Learning a Binding Site One Mutation at a Time: A Nanobody Against a Death-on-Curing Family Protein

The target is a Death-on-curing family protein from Alphaproteobacteria, possibly one domain of it, with the sequence MTEPFWVSQAGVLRIHDLGLEIGGGAAGLRDAGLLASALARPVNLWAYGETDLFVLAAAYAEGIAGNHPFVDGNKRTGFMTADVFLARHGWLLSPVTDETHADMMVALARGQIDRGQAAAHFRDHAAPVP
The binder is a nanobody, and its starting sequence is QVKLQESGGGLVQPGESLTLSCAVSVRLSKPYEVGWYRQAPGKQREMVASIDTDGNTYYLDSVKGRFTVSRDNTKNTVKLQMNSLKPEDTAIYYCNALRFKGFSVKYYWGQGTQVTVSS

The predicted pose of the binder on its target:
């Protein structure tokens, strides 16, 4: 299996900045260690045999939203990071035209759904790059 | 919203080099990343190389060590240096920009430039 194109810490910090420009909120990284731990999750899953890109994308979303490394925008940053990861691997999520993606991220952050359910959500809303 | 124009494709022999260039209509700080995809006949487009705003680069395994992506922020251009070309590298090469529209990823594509490596 070809190693995935990972989203780096620098890349996630840029995504966070873009999310603040779009949706507002306070700047700041509360805990760099919590961010590093979140970003290690998909890499570790792959290293131990996980090959499902949607599970890996969900691990980004789960780790960032759940570890809460930023002052604001943790859920949107988690979602946007998963979106970039999938896009790099040929999968485009449907546009955010309603609260469907946001509702999933809230449920994930609250522990109401697990990583596998988030992966199913991403899979259900993805289409191949044309 | 982002226009991309490739140049530099052509016909070469195995082992030769080509440099692809891409003019981008916005400052290179605006897209989340820019880079190159390729598409061989009957196959899906695949990412070949990309470079983000911090200068981190990403490469398809089969081109590592042979291809180099770079950018010139002053000229708003992205380049792909392709060395040690093989027949397997034959494809249409597309310049690509990844940008967020709202919270969603959107891809922008050039028209493509043909690279042919004779067998």
């Amino acid at each position: 299996m070809t190693e995935p194109f990972w989203v780096s810490q620098a890349g996630v910090l840029r995504i966070h900045d873009l999310g603040l420009e779009i949706g507002g909120g306070a700047a700041g990284l509360r805990d760099a260690g919590l961010l590093a731990s979140a970003l290690a999750r998909p890499v570790n899953l792959w290293a131990y045999g996980e090959t499902d890109l949607f599970v890996l994308a969900a691990a980004y979303a789960e780790g960032i939203a759940g570890n809460h490394p930023f002052v604001d925008g943790n859920k949107r940053t988690g979602f946007m990071t998963a979106d970039v990861f999938l896009a790099r691997h040929g999968w485009l999520l449907s546009p955010v035209t309603d609260e469907t993606h946001a509702d999933m991220m809230v449920a994930l952050a609250r522990g109401q759904i697990d990583r596998g359910q988030a992966a199913a959500h991403f899979r259900d809303h993805a289409a191949p790059v044309p | 919203q982002v226009k991309l124009q490739e140049s530099g494709g052509g016909l070469v022999q195995p082992g030769e080099s080509l440099t692809l260039s891409c003019a981008v209509s916005v400052r290179l700080s605006k897209p989340y990343e820019v880079g190159w995809y390729r598409q061989a006949p009957g196959k899906q487009r695949e990412m070949v190389a990309s470079i983000d705003t911090d200068g981190n680069t990403y490469y398809l395994d089969s081109v590592k060590g042979r291809f180099t992506v770079s950018r010139d922020n002053t000229k708003n251009t992205v380049k792909l240096q392709m060395n040690s070309l093989k027949p397997e590298d034959t494809a249409i090469y597309y310049c690509n920009a990844l940008r967020f529209k709202g919270f969603s990823v959107k891809y922008y594509w050039g028209q493509g430039t043909q690279v042919t490596v004779s067998s």

Both chains are numbered sequentially from their first residue, so binder positions do not follow a standard antibody scheme. Every structure and every verdict on binding here is computed; none has been measured.

The site on the target is largely greasy. Its helices offer I15, L18, I22, F79, M80, V84 and A87, and a strand adds L92 and L93. Charge sits among them: R14, R88 and D83. Loops contribute F5, S8, P95, V129 and P130 at the edges.

In the starting model, Y32 in the binder's CDR1 lies against the target's G11, R14, I15 and V84, and its side chain hydrogen-bonds to the backbone of G11. Next to it, E33 forms a salt bridge with R88. From CDR3, F100 reaches I15, L18, M80 and V84, F103 covers I22, R76 and M80, and V105 pairs through its own backbone with D83. Y107 rests on A87, L92 and V129. Framework residues M47 and W109 touch F5 and V129. Each round below changes the best design so far, called the reference.

Given R99K, S104L and Y107F, all in CDR3, the round 1 variant is expected to surpass the reference in binding the target. S104 only grazes the target's D83, whereas L104 lies against F79, L93 and P95. F107 loses the tyrosine's hydrogen bond to the backbone of A87 but still covers A87, L92 and V129. Residue 99 has no steady contact before or after. A plausible reason for the gain is the added greasy surface at 104, though the three mutations are not separated. All three carry forward.

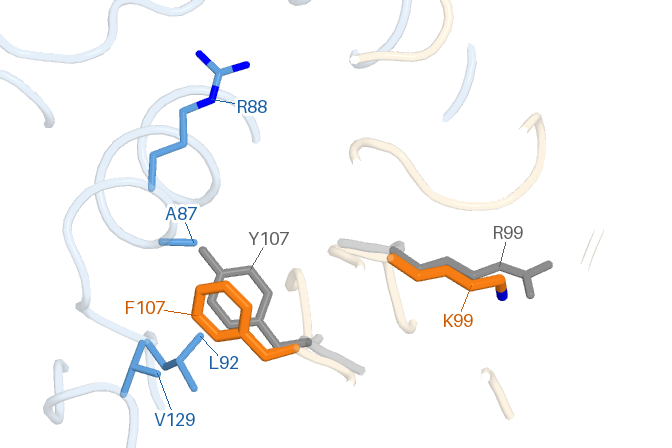
Y107F and R99K beside target residues A87, R88, L92 and V129, with the old side chains gray, the new ones orange and the target blue. Only one of the repeated predictions is pictured each time, with dashes for its possible hydrogen bonds; a bond that most other predictions lack is treated as absent in the text.

After D54T in CDR2 and F103G in CDR3, the modelled affinity for the target in round 2 is higher. T54 settles against the target's A10, which D54 merely grazed. G103 gives up the phenylalanine's packing on I22, R76 and M80. Elsewhere, N56 gains a hydrogen bond to S8 and V105 reaches V84 and A87, while T53 loses its hydrogen bond to R14 and L104 its contact with L93. The contacts do not show which mutation matters, or why losing so large a side chain is tolerated. Both join the reference.

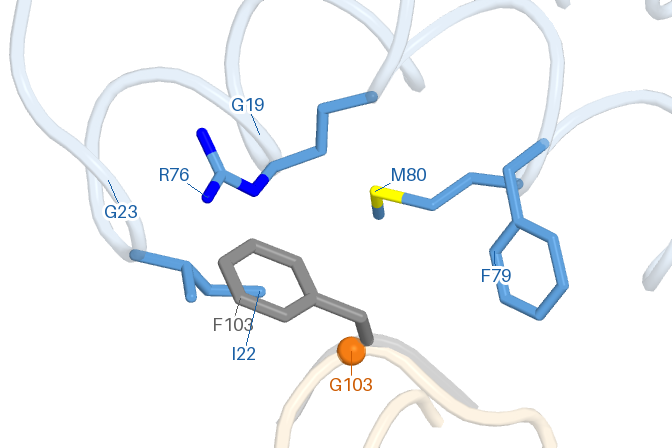
F103G beside target residues G19, I22, G23, R76, F79 and M80.

Predicted affinity for the F100I, V105I variant, both mutations in CDR3, goes down by a wide margin in round 3. I105 keeps its backbone hydrogen bond to the target's D83 and its neighbors V84 and A87, and adds L92. I100 keeps M80 but loses I15, L18 and V84. The likelier source of the loss is therefore position 100, where isoleucine is smaller than phenylalanine and lacks its ring. The reference stands.

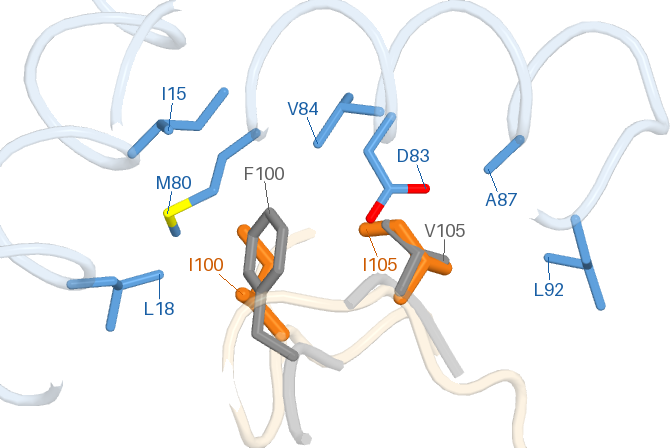
F100I and V105I beside target residues I15, L18, M80, D83, V84, A87 and L92.

Effect on predicted affinity in round 4, T57E in CDR2 with L98M at the start of CDR3: beneficial. E57, like T57, makes no steady contact. M98 packs against the target's V84 and A87, where L98 only brushed A87. The long, greasy methionine may suit this patch, but the pair is not separated, so the credit stays open. Both mutations are carried forward.

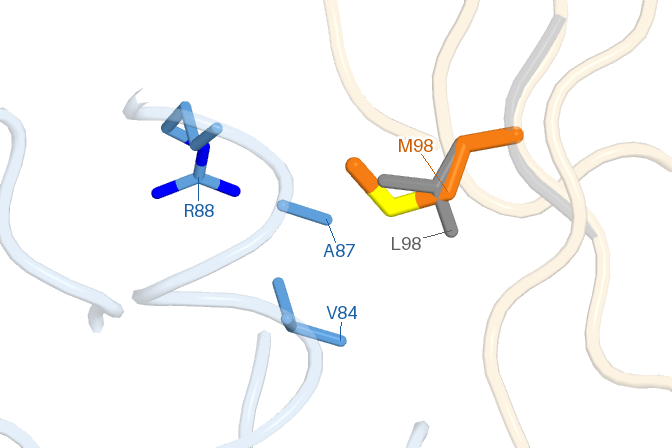
L98M beside target residues V84, A87 and R88.

The predicted binding outcome for M98L and F107L in round 5, with the reference as the point of comparison, is a wash. L98 touches the target's V84 and A87 only lightly, and L107 keeps L92 while losing A87 and V129. M47 gains contact with R88. Leucine is greasy like the residues it replaces, which may be why so little changes. The reference stays as it was.

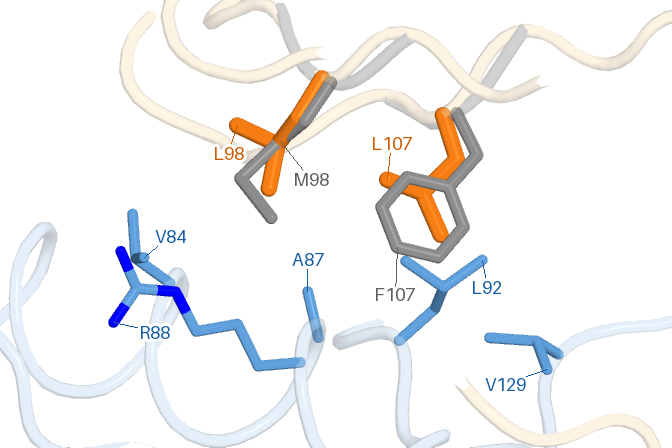
M98L and F107L beside target residues V84, A87, R88, L92 and V129.

Given Y32E and E33Y in CDR1 and N56W in CDR2, the round 6 variant is expected to fall far short of the reference. No reliable placement on the target emerges, so there are no new contacts to read. What is at stake is clear from the reference: Y32 on G11, R14, I15 and V84, E33 paired with R88, and N56 bonded to S8. One likely factor is that tyrosine at 33 cannot offer R88 a negative charge. The variant is dropped.

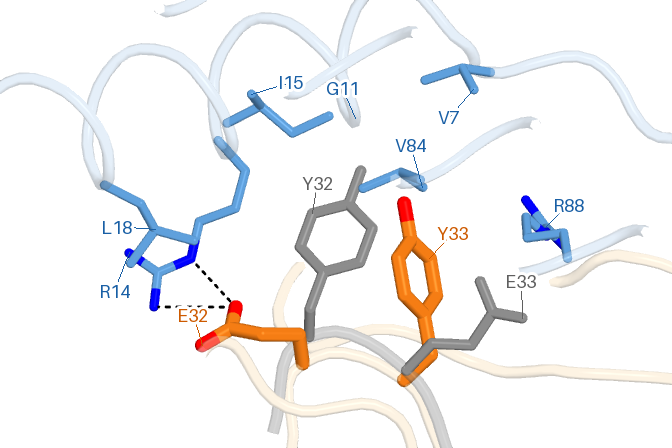
Y32E and E33Y beside target residues V7, G11, R14, I15, L18, V84 and R88.

After Y32H in CDR1, Y58S in CDR2 and M98A in CDR3, the modelled affinity in round 7 is much lower. H32 only grazes the target's L18, S58 swaps packing on F5 and R88 for a hydrogen bond to R88, and A98 touches nothing steadily. L60 picks up F5. All three new side chains are smaller, and the lost packing probably outweighs the new bond. The reference is unchanged.

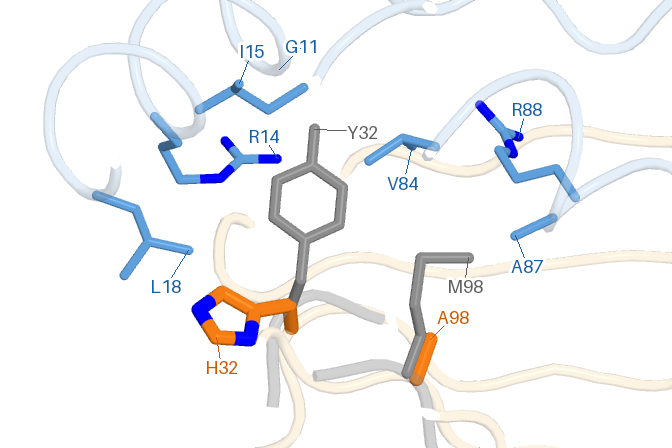
Y32H and M98A beside target residues G11, R14, I15, L18, V84, A87 and R88.

Predicted affinity for the Y32F, E33D variant, both mutations in CDR1, stays about the same in round 8. F32 loses the hydrogen bond to the target's G11 but still packs on G11, R14, I15 and V84, and adds L18. D33 keeps the salt bridge with R88. F100 lets go of I15. The inference is that position 32 depends more on its aromatic ring than on its hydroxyl. The reference is kept.

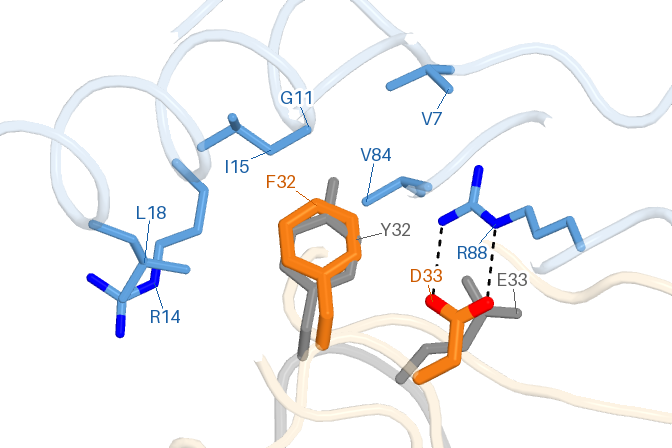
Y32F and E33D beside target residues V7, G11, R14, I15, L18, V84 and R88.

Effect on predicted affinity in round 9, Y32L in CDR1 with T53K in CDR2: detrimental. L32 touches only the target's L18, having left G11, R14, I15 and V84, and F100 again loses I15. K53 packs on R14, which T53 barely reached. Leucine is greasy but has no ring, and that may be its shortcoming here, although K53 also places one positive charge near another. The reference holds.

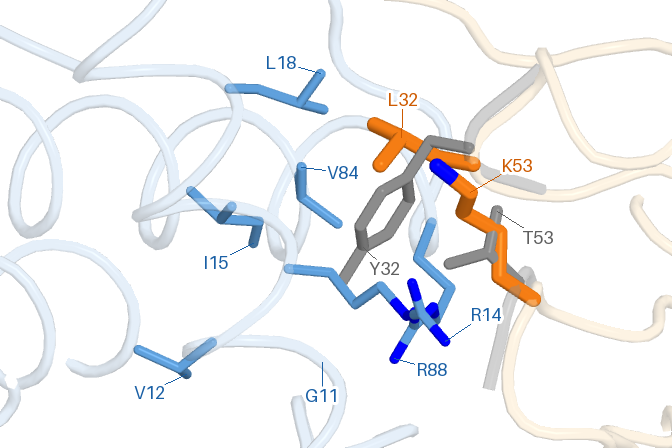
Y32L and T53K beside target residues G11, V12, R14, I15, L18, V84 and R88.

The predicted binding outcome for Y32L, F100L and F107S in round 10, with the reference as the point of comparison, is a loss. L32 now meets only the target's V84, L100 retains L18 and M80 but not I15 or V84, and S107 keeps L92 alone. M98 also loses V84. Replacing three aromatic rings with smaller side chains plausibly thins the whole contact, but no single mutation can be blamed. The reference remains.

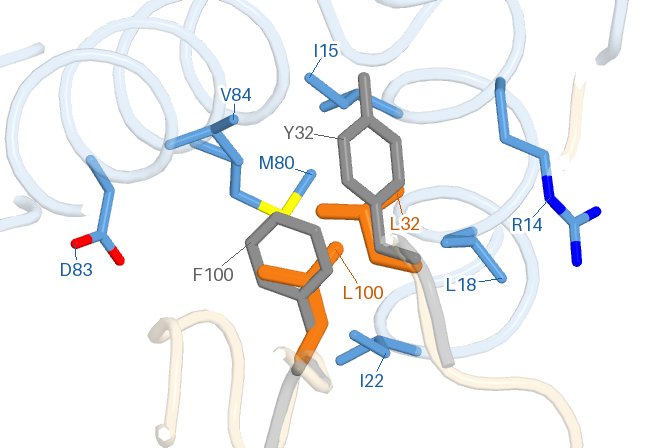
Y32L and F100L beside target residues R14, I15, L18, I22, M80, D83 and V84.

Given E33D in CDR1 and F100K in CDR3, the round 11 variant is expected to fall far short of the reference, and its placement on the target is unreliable. E33D appeared in round 8 without a predicted cost, so suspicion falls on F100K. Lysine's positive charge is probably a poor match for the greasy I15, L18, M80 and V84 that F100 covers. The variant is set aside.

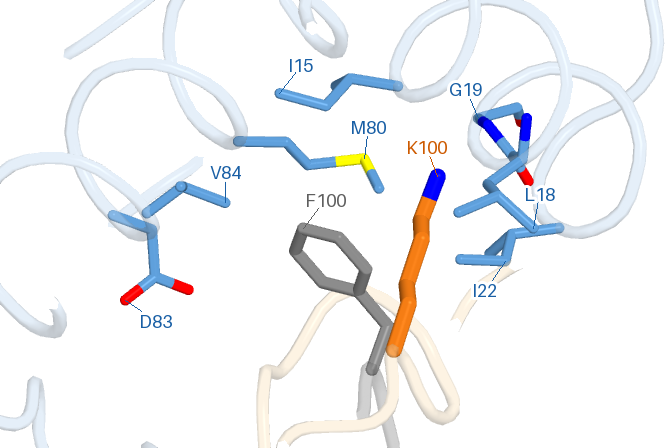
F100K, laid onto the earlier design's pose, beside target residues I15, L18, G19, I22, M80, D83 and V84.

After F100Y and F107E, both in CDR3, the modelled affinity in round 12 is much lower, and the binder sits differently on the target. Y100 contacts I22 and M80 instead of I15, L18, M80 and V84. E107 forms a salt bridge with R88 but gives up A87, L92 and V129. A likely problem is a charged group where the reference has a greasy ring; the new salt bridge does not rescue the prediction. The reference stands.

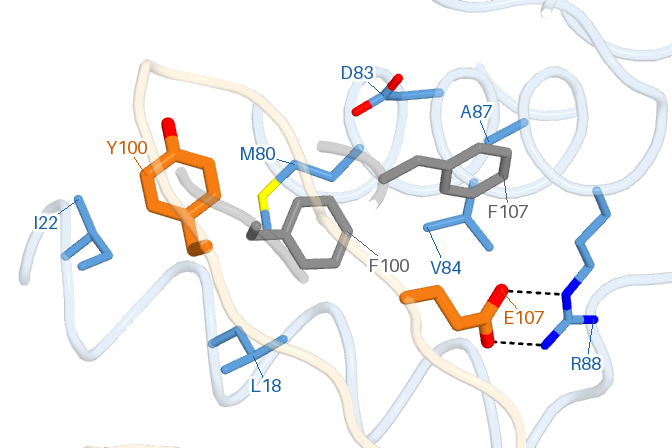
F100Y and F107E beside target residues L18, I22, M80, D83, V84, A87 and R88.

Predicted affinity for the Y32Q, F107S variant, with mutations in CDR1 and CDR3, goes down sharply in round 13. Q32 barely meets the target's I15, and S107 holds only L92. E33 and M47 gain packing on R88, while M98 loses V84 and F100 loses I15. Both new side chains are polar and lack a ring, which probably suits these greasy surfaces poorly. The reference is retained.

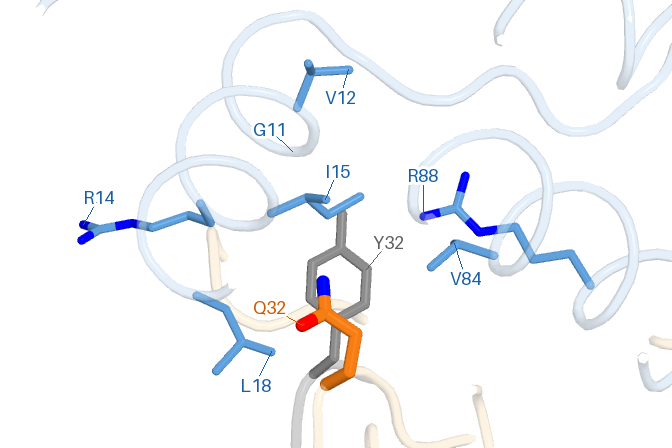
Y32Q beside target residues G11, V12, R14, I15, L18, V84 and R88.

Effect on predicted affinity in round 14, V105R with F107Y, both in CDR3: strongly detrimental, with no dependable pose. F107Y restores the starting design's residue, so V105R is the likelier culprit. V105 packs on the target's D83, V84 and A87, and a long, charged arginine is probably too bulky and polar for that place, even with an acid nearby. The reference does not change.

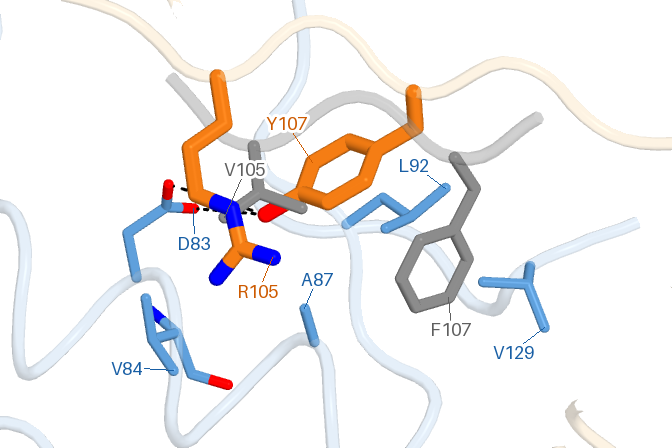
V105R and F107Y beside target residues D83, V84, A87, L92 and V129.

The predicted binding outcome for F100S and L104D in round 15, both in CDR3, with the reference as the point of comparison, is a large loss. The model finds no trustworthy pose. F100 had covered the target's I15, L18, M80 and V84, and L104 had covered F79 and P95. Small or charged polar groups probably cannot replace that greasy contact, though the two effects are not separated. The reference is kept.

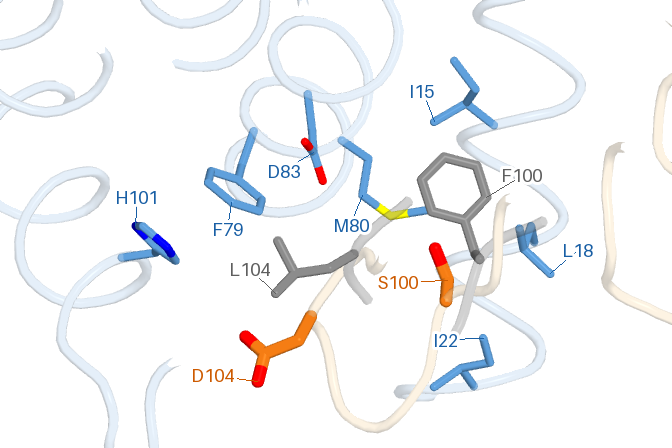
F100S and L104D beside target residues I15, L18, I22, F79, M80, D83 and H101.

Given Y58F in CDR2 and M98L in CDR3, the round 16 variant is expected to roughly equal the reference in binding the target. F58 still packs on F5 and R88, and L98 grazes A87 where M98 packed on V84 and A87. The hydroxyl of Y58 appears dispensable, since the ring keeps its contacts without it. With no predicted gain, the reference stays.

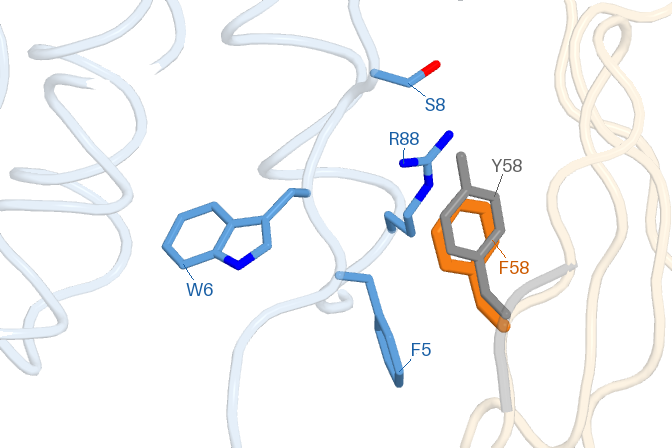
Y58F beside target residues F5, W6, S8 and R88.

After Y32S in CDR1 and V105R in CDR3, the modelled affinity in round 17 is much lower, again without a reliable pose. The reference's contacts from Y32 to G11, R14, I15 and V84, and from V105 to D83, V84 and A87, cannot be traced in the variant. Serine is far too small to replace a tyrosine ring, and that may add to the trouble arginine brings, but the two are not separated. The reference remains.

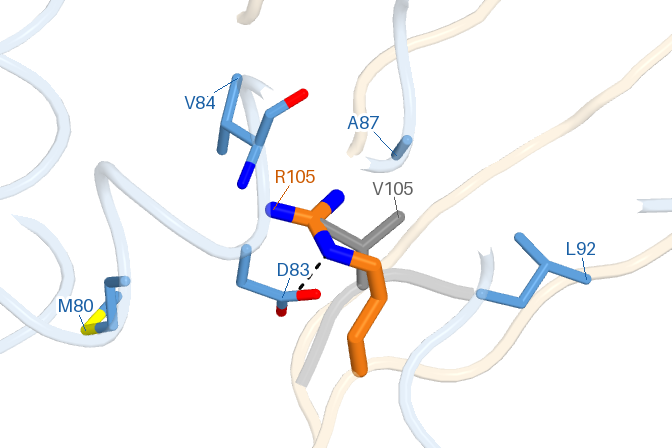
V105R beside target residues M80, D83, V84, A87 and L92.

Predicted affinity for the Y32W, F100Y, F107N variant, with mutations in CDR1 and CDR3, goes down in round 18. W32 packs on the target's G11, R14, I15 and V84 and adds L18, but has no hydrogen bond to G11. Y100 keeps I15, L18 and M80, bonds to the backbone of M80 and loses V84. N107 only skims L92 and V129, and M98 loses V84 while M47 gains R88. The weakest replacement looks to be N107, small and polar on a greasy patch, though this is an inference. The reference is unchanged.

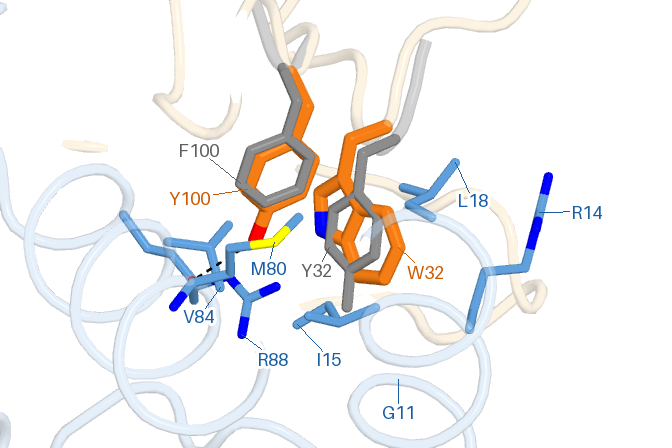
Y32W and F100Y beside target residues G11, R14, I15, L18, M80, V84 and R88.

The best design overall is therefore the one reached in round 4, predicted to bind far better than the start. It carries D54T, T57E, L98M, R99K, F103G, S104L and Y107F, and its sequence is QVKLQESGGGLVQPGESLTLSCAVSVRLSKPYEVGWYRQAPGKQREMVASIDTTGNEYYLDSVKGRFTVSRDNTKNTVKLQMNSLKPEDTAIYYCNAMKFKGGLVKFYWGQGTQVTVSS

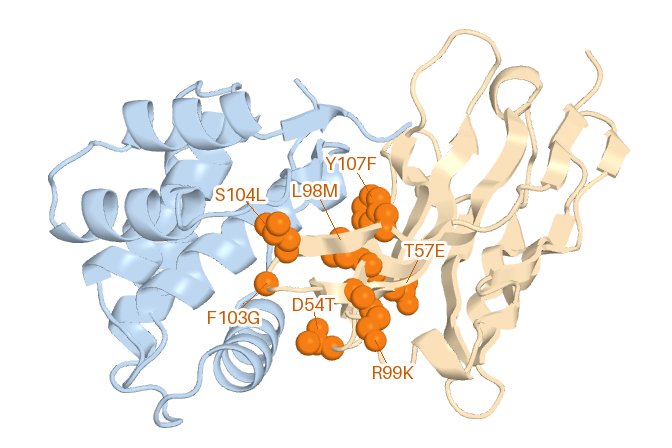
The whole final complex, with the target pale blue, the binder pale orange and the side chains that differ from the start shown as orange spheres.

What the predictions favor against this target is a greasy, ring-rich surface with one well-placed acid. Position 32 wants a large aromatic: tyrosine and phenylalanine both serve, while leucine, histidine, glutamine, serine and glutamate all appear in losing variants. Tryptophan keeps the packing but was tried only beside other mutations, so it remains open. Position 33 wants an acid for the target's R88, and aspartate seems to do as well as glutamate.

Position 100 favors phenylalanine against I15, L18, M80 and V84. Every substitute tried there, whether isoleucine, leucine, lysine, serine or tyrosine, falls in a losing variant, though always with a companion. Position 105 suits valine beside D83, V84 and A87; arginine fails in both its combinations, and isoleucine keeps the contacts but is not tested alone. Position 107 favors a greasy side chain on A87, L92 and V129, with phenylalanine or leucine acceptable and serine, asparagine and glutamate all found in losing variants.

Around this core, leucine at 104 suits F79 and P95, methionine or leucine serves at 98, and tyrosine or phenylalanine at 58. The benefits of T54, E57, K99 and G103 are not isolated. The main things to avoid are charged or small polar side chains facing the greasy helices, and giving up the acid opposite R88.